What does the binder have to cover here? Picture a patch of loops with two strand residues among them, where greasy and aromatic side chains lie beside a lysine, several acidic groups and exposed backbone. It belongs to C-type lectin domain family 4 member K isoform X2 from Metatheria, and the binder set against it is a nanobody, a single antibody domain. Everything that follows, structures and outcomes alike, is computed, not measured: these are predictions of binding, read from a model's own score for the interface.

Here are the two chains, each numbered straight along its sequence rather than by an antibody scheme.

Target: MAPQTERDLQGKNDQLERAKVSNTALQLQNQILIQRISERDIVHGENLYYFSCGKRSWEAAEQFCVSRGSHLTSVTSVEEQNFLYKKANGTYYWIGLSNQNDSGWQWTDGTPYNEAKSKEFWAIGKPSSDNDNNCVHFWANTQKSWNNFLCIFSSQFICKWSCESSGMCRNI

Starting binder: QVQLVESGGGLVQAGGSLRLSCAASGFDFGDLSMAWYRQAPGKEREWVAAIADYGNTTKYADSVKGRFTISRDNAKNTVYLQMNSLKPEDTAVYYCYVYNYGEYWGQGTQVTVSA

Modelled complex:
Amino acid sequence: MAPQTERDLQGKNDQLERAKVSNTALQLQNQILIQRISERDIVHGENLYYFSCGKRSWEAAEQFCVSRGSHLTSVTSVEEQNFLYKKANGTYYWIGLSNQNDSGWQWTDGTPYNEAKSKEFWAIGKPSSDNDNNCVHFWANTQKSWNNFLCIFSSQFICKWSCESSGMCRNI
Amino acid sequence: QVQLVESGGGLVQAGGSLRLSCAASGFDFGDLSMAWYRQAPGKEREWVAAIADYGNTTKYADSVKGRFTISRDNAKNTVYLQMNSLKPEDTAVYYCYVYNYGEYWGQGTQVTVSA
């Protein structure tokens, strides 16, 4: 009786200790993400955005965003497009849209690509069909600001986090 | 002010070689990607080769792969295009391109490949 009850309590204590360790790791991860975001981040709507000062190739920029718990930004509405292109202000910024491996245009964050809505965002005459221009950046300070270009080029870039999934916007 | 100056163009027989240079002033190439483009008479400008900033990653258009080599010398602030096994269809004006908070193009250098 007593040895079995003691074993049950030990099992519960072990579960509690694992939960405490996991919670501490999550809290540390959140603190690191908050520090990295708070240096250059912008809250808009239900999202946080990081507009980089540095330049990277498209793939290196996505890796940077992923390492900070995000992706290169998607654009899912006219309101989001208008906020982003105005903030970009004519400087080139990579966004999370690519067409690598002939699979069609895809957002790296898993958002479905909507061709009909996106017509309003492509620059006139874009996307071009040639020359391995498989990655997309803001190109002009206007609503029709998307240009497809060579993915190996270095550009500034925009990372996006959801405020809901991250908890990062609650103190703002 | 950023300036790009191409040189090394000229007339060459098919099968020959040329080396193009693009010298920059007003900034340092070392942390920028660079590309070569070309435009034949009556055609749209087309991409030829690109070299990434760090790491020396290169990429080539299919029409020149295996014949052309892009390289950089950061100490001289210069990008090169070595063009081997030249063909008459390589005849074009060749342009150097960089993005550095704006697009910058060179004035171009003529390459003419005779049959």
């Amino acid at each position: 009786m007593a040895p079995q009850t003691e074993r049950d309590l030990q099992g519960k204590n072990d579960q509690l200790e694992r939960a405490k360790v996991s919670n501490t790791a999550l809290q540390l991860q959140n603190q690191i993400l908050i520090q990295r975001i708070s240096e250059r981040d912008i809250v808009h709507g239900e999202n946080l955005y990081y507009f980089s000062c540095g330049k990277r190739s498209w793939e290196a920029a996505e890796q940077f965003c992923v390492s900070r718990g995000s992706h290169l930004t998607s654009v899912t509405s006219v309101e989001e497009q208008n906020f982003l292109y105005k903030k970009a202000n004519g400087t080139y910024y990579w966004i999370g849209l690519s067409n690598q491996n002939d699979s069609g245009w895809q957002w790296t964050d898993g958002t479905p690509y909507n061709e009909a809505k996106s017509k309003e965002f492509w620059a006139i005459g874009k996307p071009s069909s040639d020359n391995d221009n498989n990655c997309v950046h803001f190109w002009a300070n206007t609503q029709k600001s998307w240009n497809n270009f060579l993915c190996i080029f270095s550009s500034q870039f925009i990372c996006k986090w959801s405020c809901e999934s991250s908890g990062m916007c609650r103190n703002i | 002010q950023v300036q790009l100056v191409e040189s090394g163009g000229g007339l060459v027989q098919a099968g020959g070689s040329l080396r193009l240079s693009c010298a920059a002033s007003g900034f340092d190439f070392g942390d920028l990607s660079m590309a070569w483009y070309r435009q034949a008479p009556g055609k749209e400008r087309e991409w030829v080769a690109a070299i990434a900033d760090y790491g020396n990653t290169t990429k080539y258009a299919d029409s020149v792969k295996g014949r052309f080599t892009i390289s950089r010398d950061n100490a001289k602030n210069t990008v090169y295009l070595q063009m081997n096994s030249l063909k008459p269809e390589d005849t074009a004006v060749y342009y150097c391109y960089v993005y550095n908070y704006g697009e910058y193009w060179g004035q171009g250098t003529q390459v003419t490949v005779s049959a």

How does the starting binder sit on that patch? In its first loop, CDR1, Ser33 hydrogen-bonds to the backbone of the target's Ile152 and packs against the target's Phe153. In CDR2, Asp53 hydrogen-bonds to the target's Ser154. In CDR3, Tyr97 rests on the target's Phe149 and Phe153, Tyr99 meets the target's Tyr92, Tyr101 lies on the target's Lys55, and Glu103 hydrogen-bonds to Tyr92. From the framework, Trp47 covers the target's Asp132 and Leu150. This is our first baseline. Each trial changes the current baseline, and a variant replaces it only if it is predicted to bind better.

Should we expect Ser33Asn + Met34Arg, two neighboring swaps in CDR1, to leave binding intact, or to change it? Change it, for the better, and by a large predicted margin; this pair becomes the baseline. Ser33 had hydrogen-bonded to the backbone of the target's Ile152. Asn33 bonds instead to the backbone of the target's Ser154, and still packs on Phe153. Position 34 only grazes Phe153 before and after. Elsewhere, the binder's Asp53 gains a salt bridge with the target's Lys55. Asn's longer polar side chain may help it reach its new partner, but the swaps came together, so neither can claim the gain.

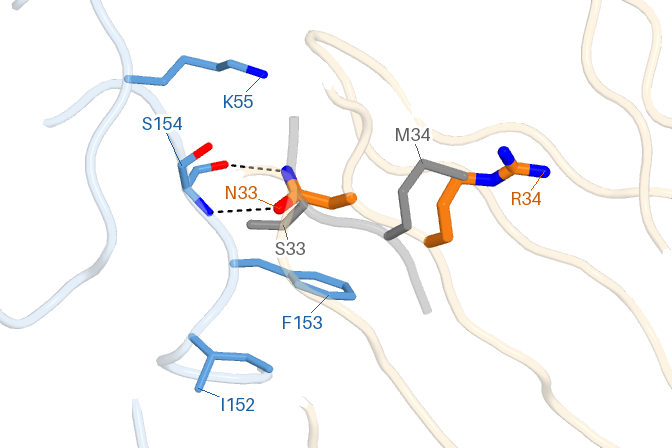
Ser33Asn + Met34Arg near the target's Lys55, Ile152, Phe153 and Ser154, with old side chains gray, new ones orange and target residues blue. In every panel, a dashed line is a polar contact in that particular model; the description keeps to bonds found in a majority of the models.

Which direction does binding move with Tyr97Asp, in CDR3? Downward, and the predicted drop is large, so the baseline stays. Tyr97 lays an aromatic ring against the target's Phe149. With Asp97, the model finds no placement it can trust, so there are no new contacts to read. A likely reason is that a small, charged side chain is a poor partner for a greasy aromatic one.

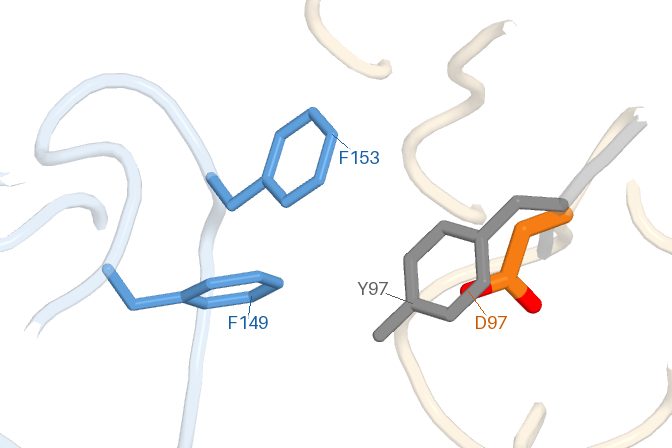
Tyr97Asp laid onto the earlier design's pose, beside the target's Phe149 and Phe153.

And Asp53Leu, in CDR2: a gain or a loss for binding? Seemingly a loss, and a large one by prediction; the baseline is unchanged. Asp53 pairs its negative charge with the target's Lys55 and hydrogen-bonds to the target's Ser154. Leu53 still packs against both residues but can do neither of those things. The whole pose shifts too, and the binder's Thr57 and Tyr99 lose contacts with the target's Ile152 and Ser155. The inference is that a lysine here rewards an opposite charge more than a greasy neighbor.

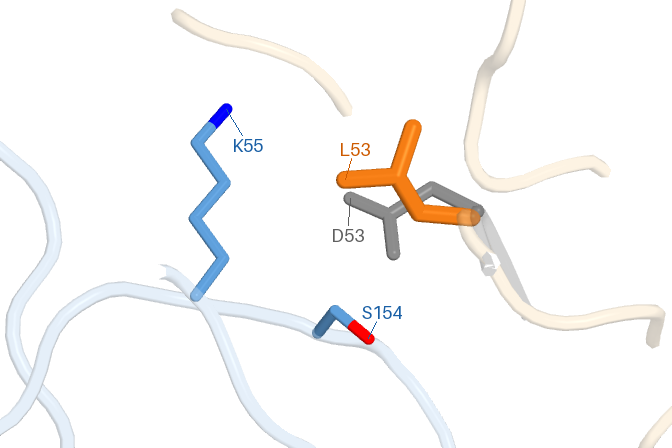
Asp53Leu by the target's Lys55 and Ser154, with the old binder laid onto the new pose.

Does Thr58Ser, also in CDR2, compromise binding? No, predicted binding is intact, about level with the baseline, which we keep. Thr58 only brushes the target's Ile152, and Ser58 does the same. The binder's Ala52 does lose its packing on Ile152, with no visible cost. Presumably, trimming one small polar side chain to another matters little where there is hardly any contact to lose.

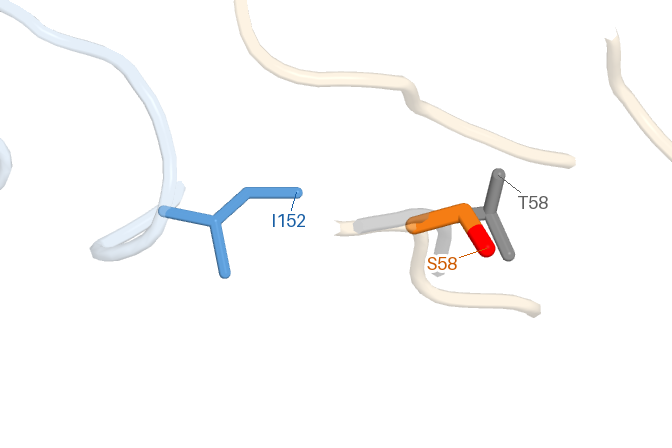
Thr58Ser near the target's Ile152.

Now take two CDR3 swaps at once, Tyr101Gln + Glu103Ile: better binder, worse binder, or equivalent? Worse, by a wide predicted margin, and the baseline stands. Tyr101 had packed on the target's Lys55 and Gln156; Gln101 makes only glancing contacts. Glu103 had packed on the target's Tyr92 and Trp139 and hydrogen-bonded to Trp139; Ile103 keeps only the packing on Trp139. One swap removes an aromatic ring and the other a charged, hydrogen-bonding group. Which loss matters more? This trial cannot say.

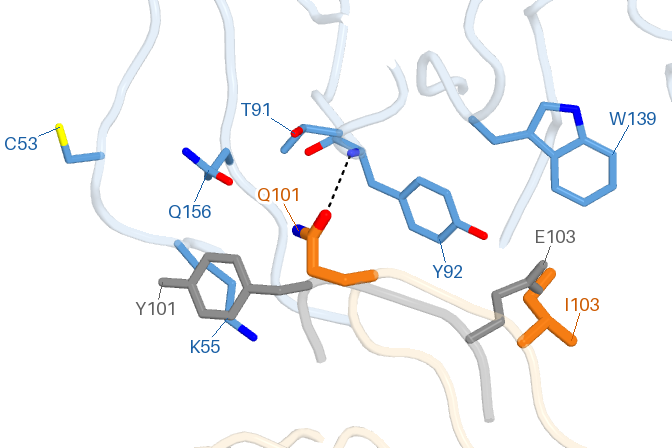
Tyr101Gln + Glu103Ile around the target's Cys53, Lys55, Thr91, Tyr92, Trp139 and Gln156.

So change position 101 alone. Can the Tyr101Ile variant out-bind the baseline? No, it falls far short in the prediction, and nothing is carried forward. Tyr101's packing on the target's Lys55 and Gln156 vanishes, and Ile101 finds no lasting partner on the target. The disturbance spreads: the binder's Tyr99 loses a hydrogen bond to the target's His137, and Glu103 loses its contacts with Tyr92 and Trp139. Ile is greasy but smaller and not aromatic, so grease alone does not appear to replace the tyrosine.

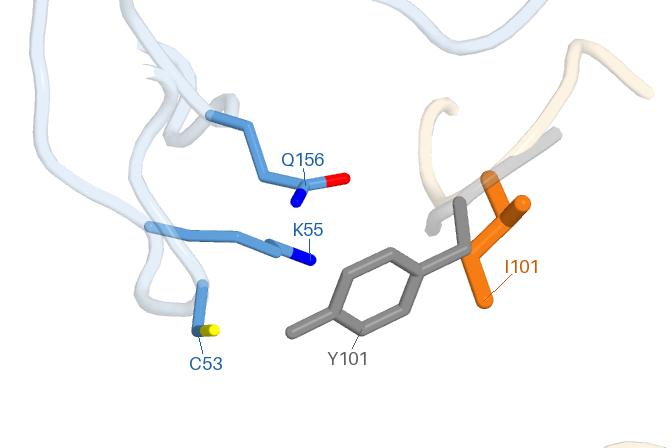
Tyr101Ile beside the target's Cys53, Lys55 and Gln156.

Should we expect Tyr99Trp + Glu103His, again in CDR3, to leave binding alone, or to change it? Change it, for the worse, with a large predicted loss; the baseline holds. Trp99 still packs on all five of Tyr99's target neighbors, Tyr92, His137, Phe149, Phe153 and Ser155, but the hydrogen bonds to His137 and Ser155 are gone. His103 merely grazes Tyr92 and Trp139, where Glu103 had packed on both and hydrogen-bonded to Trp139. The weakened contacts at 103 are a plausible part of the trouble, though the pair cannot be separated here.

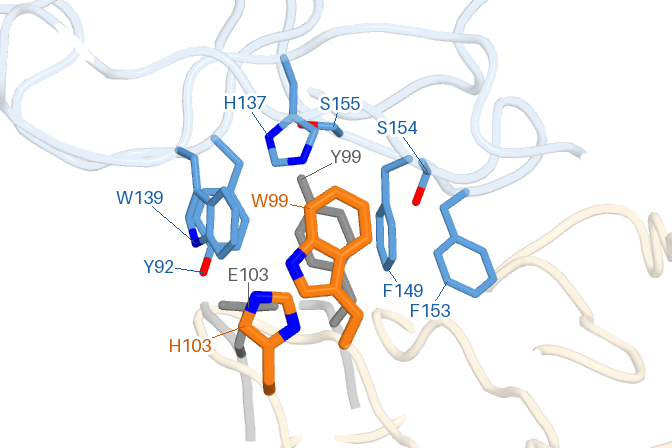
Tyr99Trp + Glu103His among the target's Tyr92, His137, Trp139, Phe149, Phe153, Ser154 and Ser155.

Which way does binding go with Asn100Ser, in the middle of CDR3? Nowhere; the prediction stays flat and the baseline remains. Asn100 hydrogen-bonds to the target's Lys55, whereas Ser100 only touches Lys55 and Tyr92 lightly. A hydrogen bond disappears and the prediction hardly notices. Perhaps that bond adds little because the binder's Asp53 and Tyr101 already engage the same lysine.

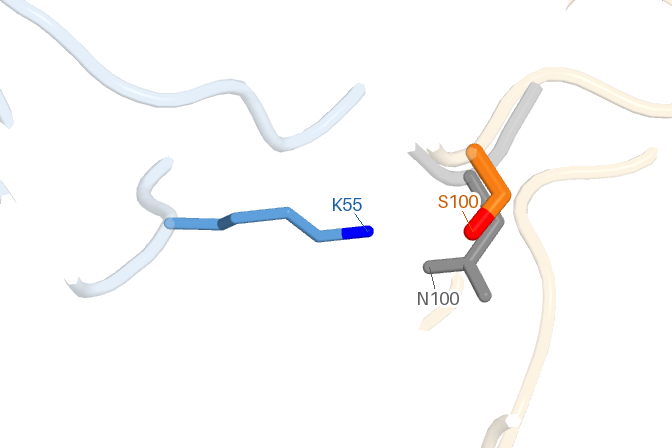
Asn100Ser next to the target's Lys55.

Is Lys59Tyr + Tyr101Asn, one swap in CDR2 and one in CDR3, a gain or a loss? Seemingly a loss, and a large one in the prediction, so the baseline is kept. Lys59 had packed on the target's Asp132 and formed a salt bridge with it; Tyr59 packs on Ile152 instead. Asn101 has only a faint contact with Tyr92 in place of Tyr101's packing on Lys55 and Gln156. The binder's Asp53 also loses its salt bridge with Lys55. Losing a positive charge near Asp132 and a ring near Lys55 could both hurt, but the shares are unknown.

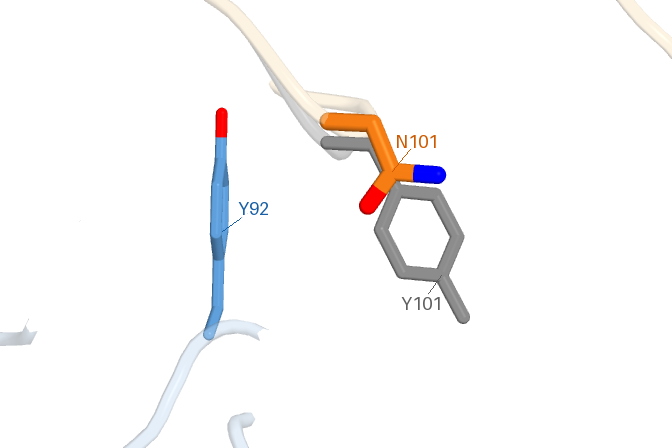
Tyr101Asn, from the paired swap, near the target's Tyr92, with the old binder laid onto the new pose.

Return to position 99 with a gentler change. Does Tyr99Phe compromise binding? It doesn't; it is predicted to strengthen it, plainly, and Phe99 joins the baseline. The ring still packs on the target's Tyr92, His137, Phe149, Phe153 and Ser155. What goes is the hydroxyl, and with it the hydrogen bonds to His137 and Ser155. A fair inference is that this largely greasy, aromatic pocket values the ring more than those two bonds.

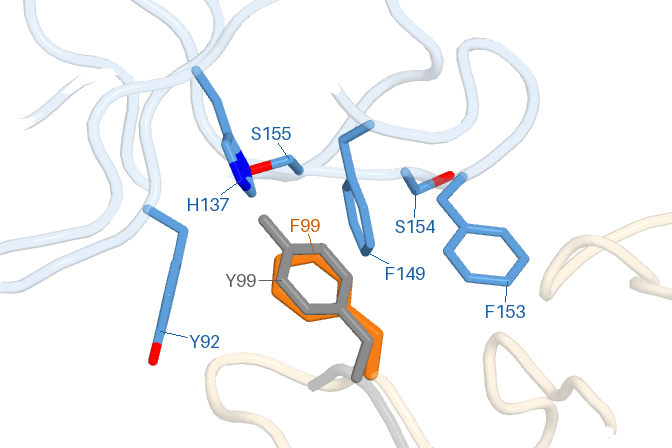
Tyr99Phe among the target's Tyr92, His137, Phe149, Phe153, Ser154 and Ser155.

Glu103Ile was seen earlier only in company. On its own, is it a better binder, a worse one, or an equivalent? Worse, and far worse by prediction; the baseline does not move. Glu103 packs on the target's Tyr92 and hydrogen-bonds to the target's Trp139. Ile103 keeps the packing on Tyr92 and loses the bond, as a side chain with no polar group must. That makes the hydrogen bond the likeliest reason for the fall.

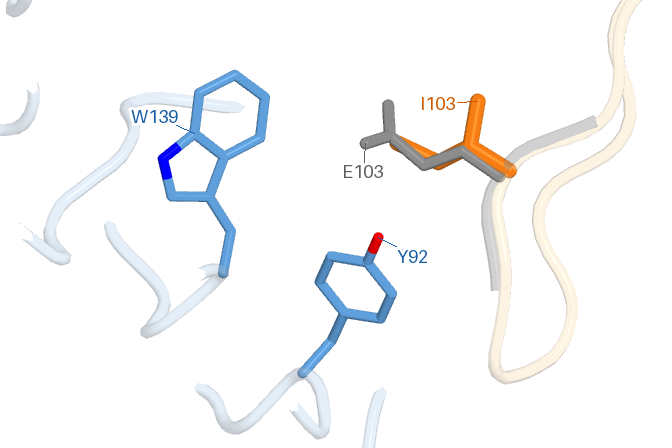
Glu103Ile beside the target's Tyr92 and Trp139.

Can the Ala50Trp variant, in CDR2, out-bind the baseline? No, it is predicted to fall far short, and Ala50 stays. Ala50 is a small side chain packed on the target's Phe153. With Trp50 the model offers no placement worth trusting, so the contacts cannot explain the result directly. Size is the natural suspect: a very large side chain may not fit where a tiny one sits.

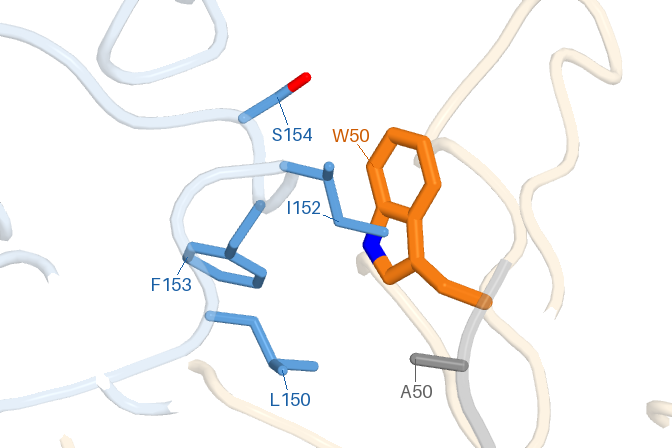
Ala50Trp near the target's Leu150, Ile152, Phe153 and Ser154.

If a ring suits position 99, will any greasy side chain do? Should we expect Phe99Leu to leave binding intact, or to change it? Change it, for the worse, with a large predicted drop; Phe99 remains. Leu99 still packs on the target's Tyr92, Phe149 and Phe153 but no longer on His137 or Ser155. Leu is greasy too, so the missing aromatic ring is the probable cause.

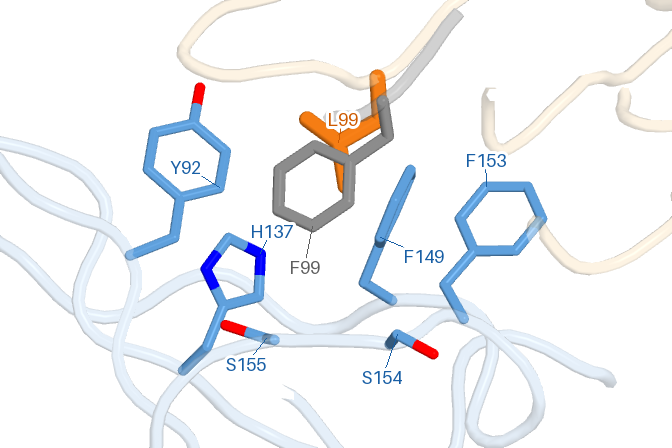
Phe99Leu among the target's Tyr92, His137, Phe149, Phe153, Ser154 and Ser155.

Which direction does binding move with Tyr101Asp? Downward, a plain predicted loss, and the baseline is kept. One might hope a negative charge would please the target's Lys55. Yet Asp101 only skims Lys55 and Tyr92, while Tyr101 had packed on Lys55 and Gln156 and hydrogen-bonded to the backbone of Cys53. The binder's Asp53 also loses its salt bridge with Lys55. The added charge seems not to repay the lost ring.

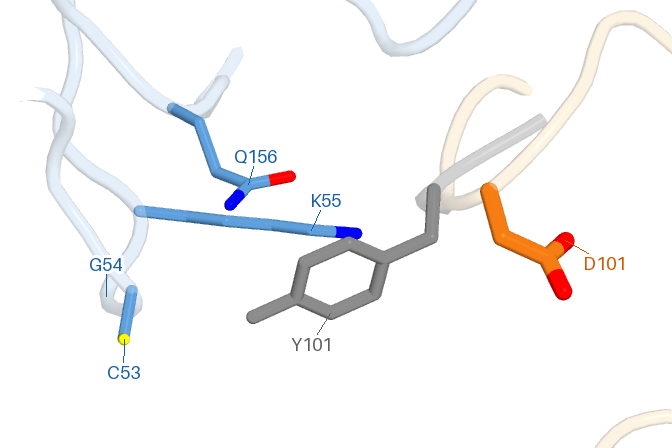
Tyr101Asp around the target's Cys53, Gly54, Lys55 and Gln156.

Is Lys59Arg, in CDR2, a gain or a loss for binding? Seemingly a gain, a plain one in the prediction, and Arg59 enters the baseline. Both side chains are positively charged, and both pack on the target's Asp132 and Ile152. Oddly, the salt bridge with Asp132 is absent after the swap. Nearby, the binder's Trp47 gains packing on Asp130, Ala50 on Leu150, and Tyr60's backbone hydrogen-bonds to Asn131. Those added contacts may account for the gain, though why Arg brings them is not clear.

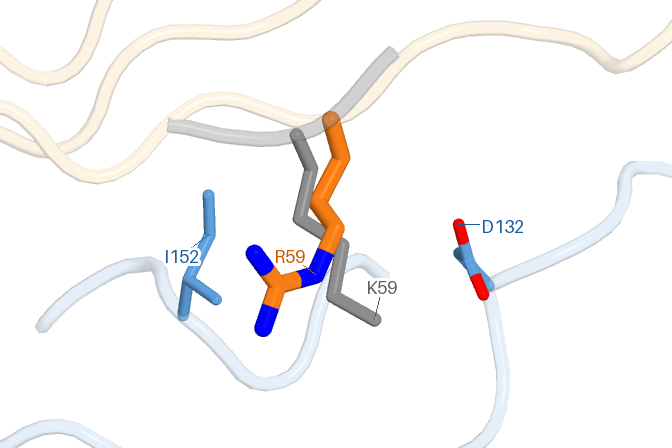
Lys59Arg by the target's Asp132 and Ile152.

Does Asn33Phe, back in CDR1, compromise binding? Yes, it is badly compromised in the prediction, and Asn33 stays. Asn33 packs on the target's Phe153 and hydrogen-bonds to the backbone of Ser154. For Phe33 the model gives no dependable placement. Phe's side chain cannot make that hydrogen bond, which probably contributes, and its bulk may too.

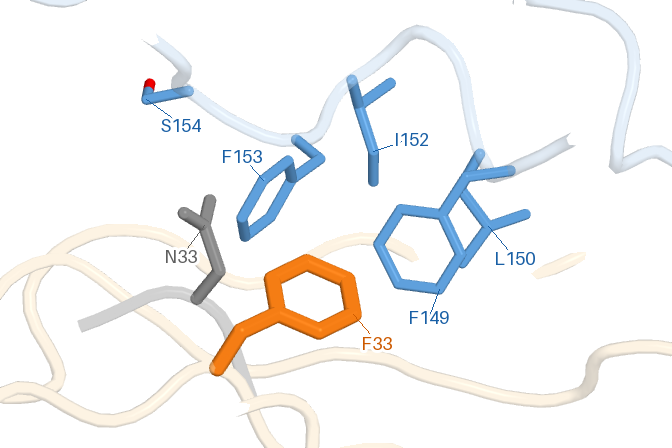
Asn33Phe near the target's Phe149, Leu150, Ile152, Phe153 and Ser154.

Finally, Tyr97Phe: better binder, worse, or equivalent? Equivalent, as predicted, so the baseline is left as it was. Phe97 packs on the target's Phe149 just as Tyr97 does. The binder's Glu46 also no longer sits close to the like-charged Asp130 of the target, but no gain follows. The ring seems to do the work here, with the hydroxyl adding little.

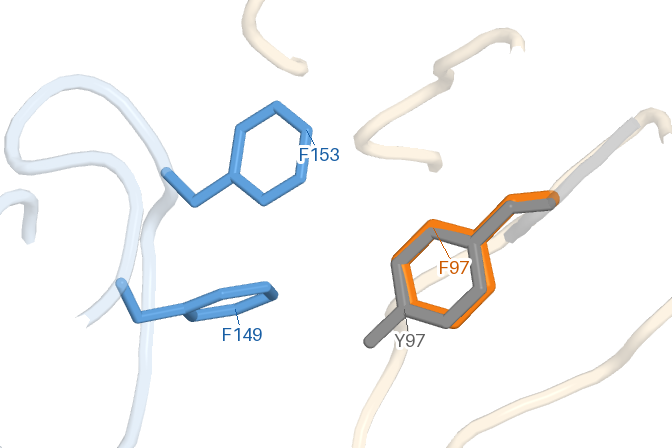
Tyr97Phe beside the target's Phe149 and Phe153.

So which design is predicted best overall? It is the baseline that Lys59Arg completed, carrying Ser33Asn, Met34Arg, Tyr99Phe and Lys59Arg, and it is predicted to bind far better than the start.

Final binder: QVQLVESGGGLVQAGGSLRLSCAASGFDFGDLNRAWYRQAPGKEREWVAAIADYGNTTRYADSVKGRFTISRDNAKNTVYLQMNSLKPEDTAVYYCYVFNYGEYWGQGTQVTVSA

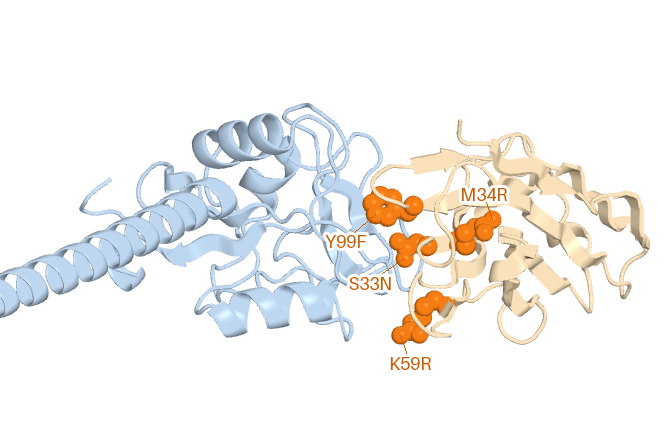
The whole final complex, target pale blue and binder pale orange, with the side chains that differ from the start as orange spheres.

What, then, does this target want from a binder, as far as the predictions can tell? Aromatic rings in CDR3, above all. Position 99 favors Phe over Tyr, and Leu is a poor substitute; Trp was tried only alongside another swap, so it remains unsettled. Position 97 accepts Tyr or Phe against the target's Phe149, but not Asp. Position 101 favors Tyr over Ile and Asp, and Gln and Asn also fared badly, though each had a partner.

Where does polarity pay? Glu103 looks valuable for its hydrogen bond to the target's Trp139, and Asp53 for its charge opposite Lys55; a greasy side chain costs dearly at either. Position 59 favors Arg over Lys, near the target's Asp132. At 33, a modest polar side chain such as Asn is favored over Phe, though Asn's advantage over Ser was seen only together with Met34Arg.

And where is there freedom, or danger? Positions 58 and 100 tolerate Ser. Position 50 is best kept small, since Trp is predicted to do great harm. The predictions favor keeping the rings, matching the charges, and not trading a working polar contact for grease.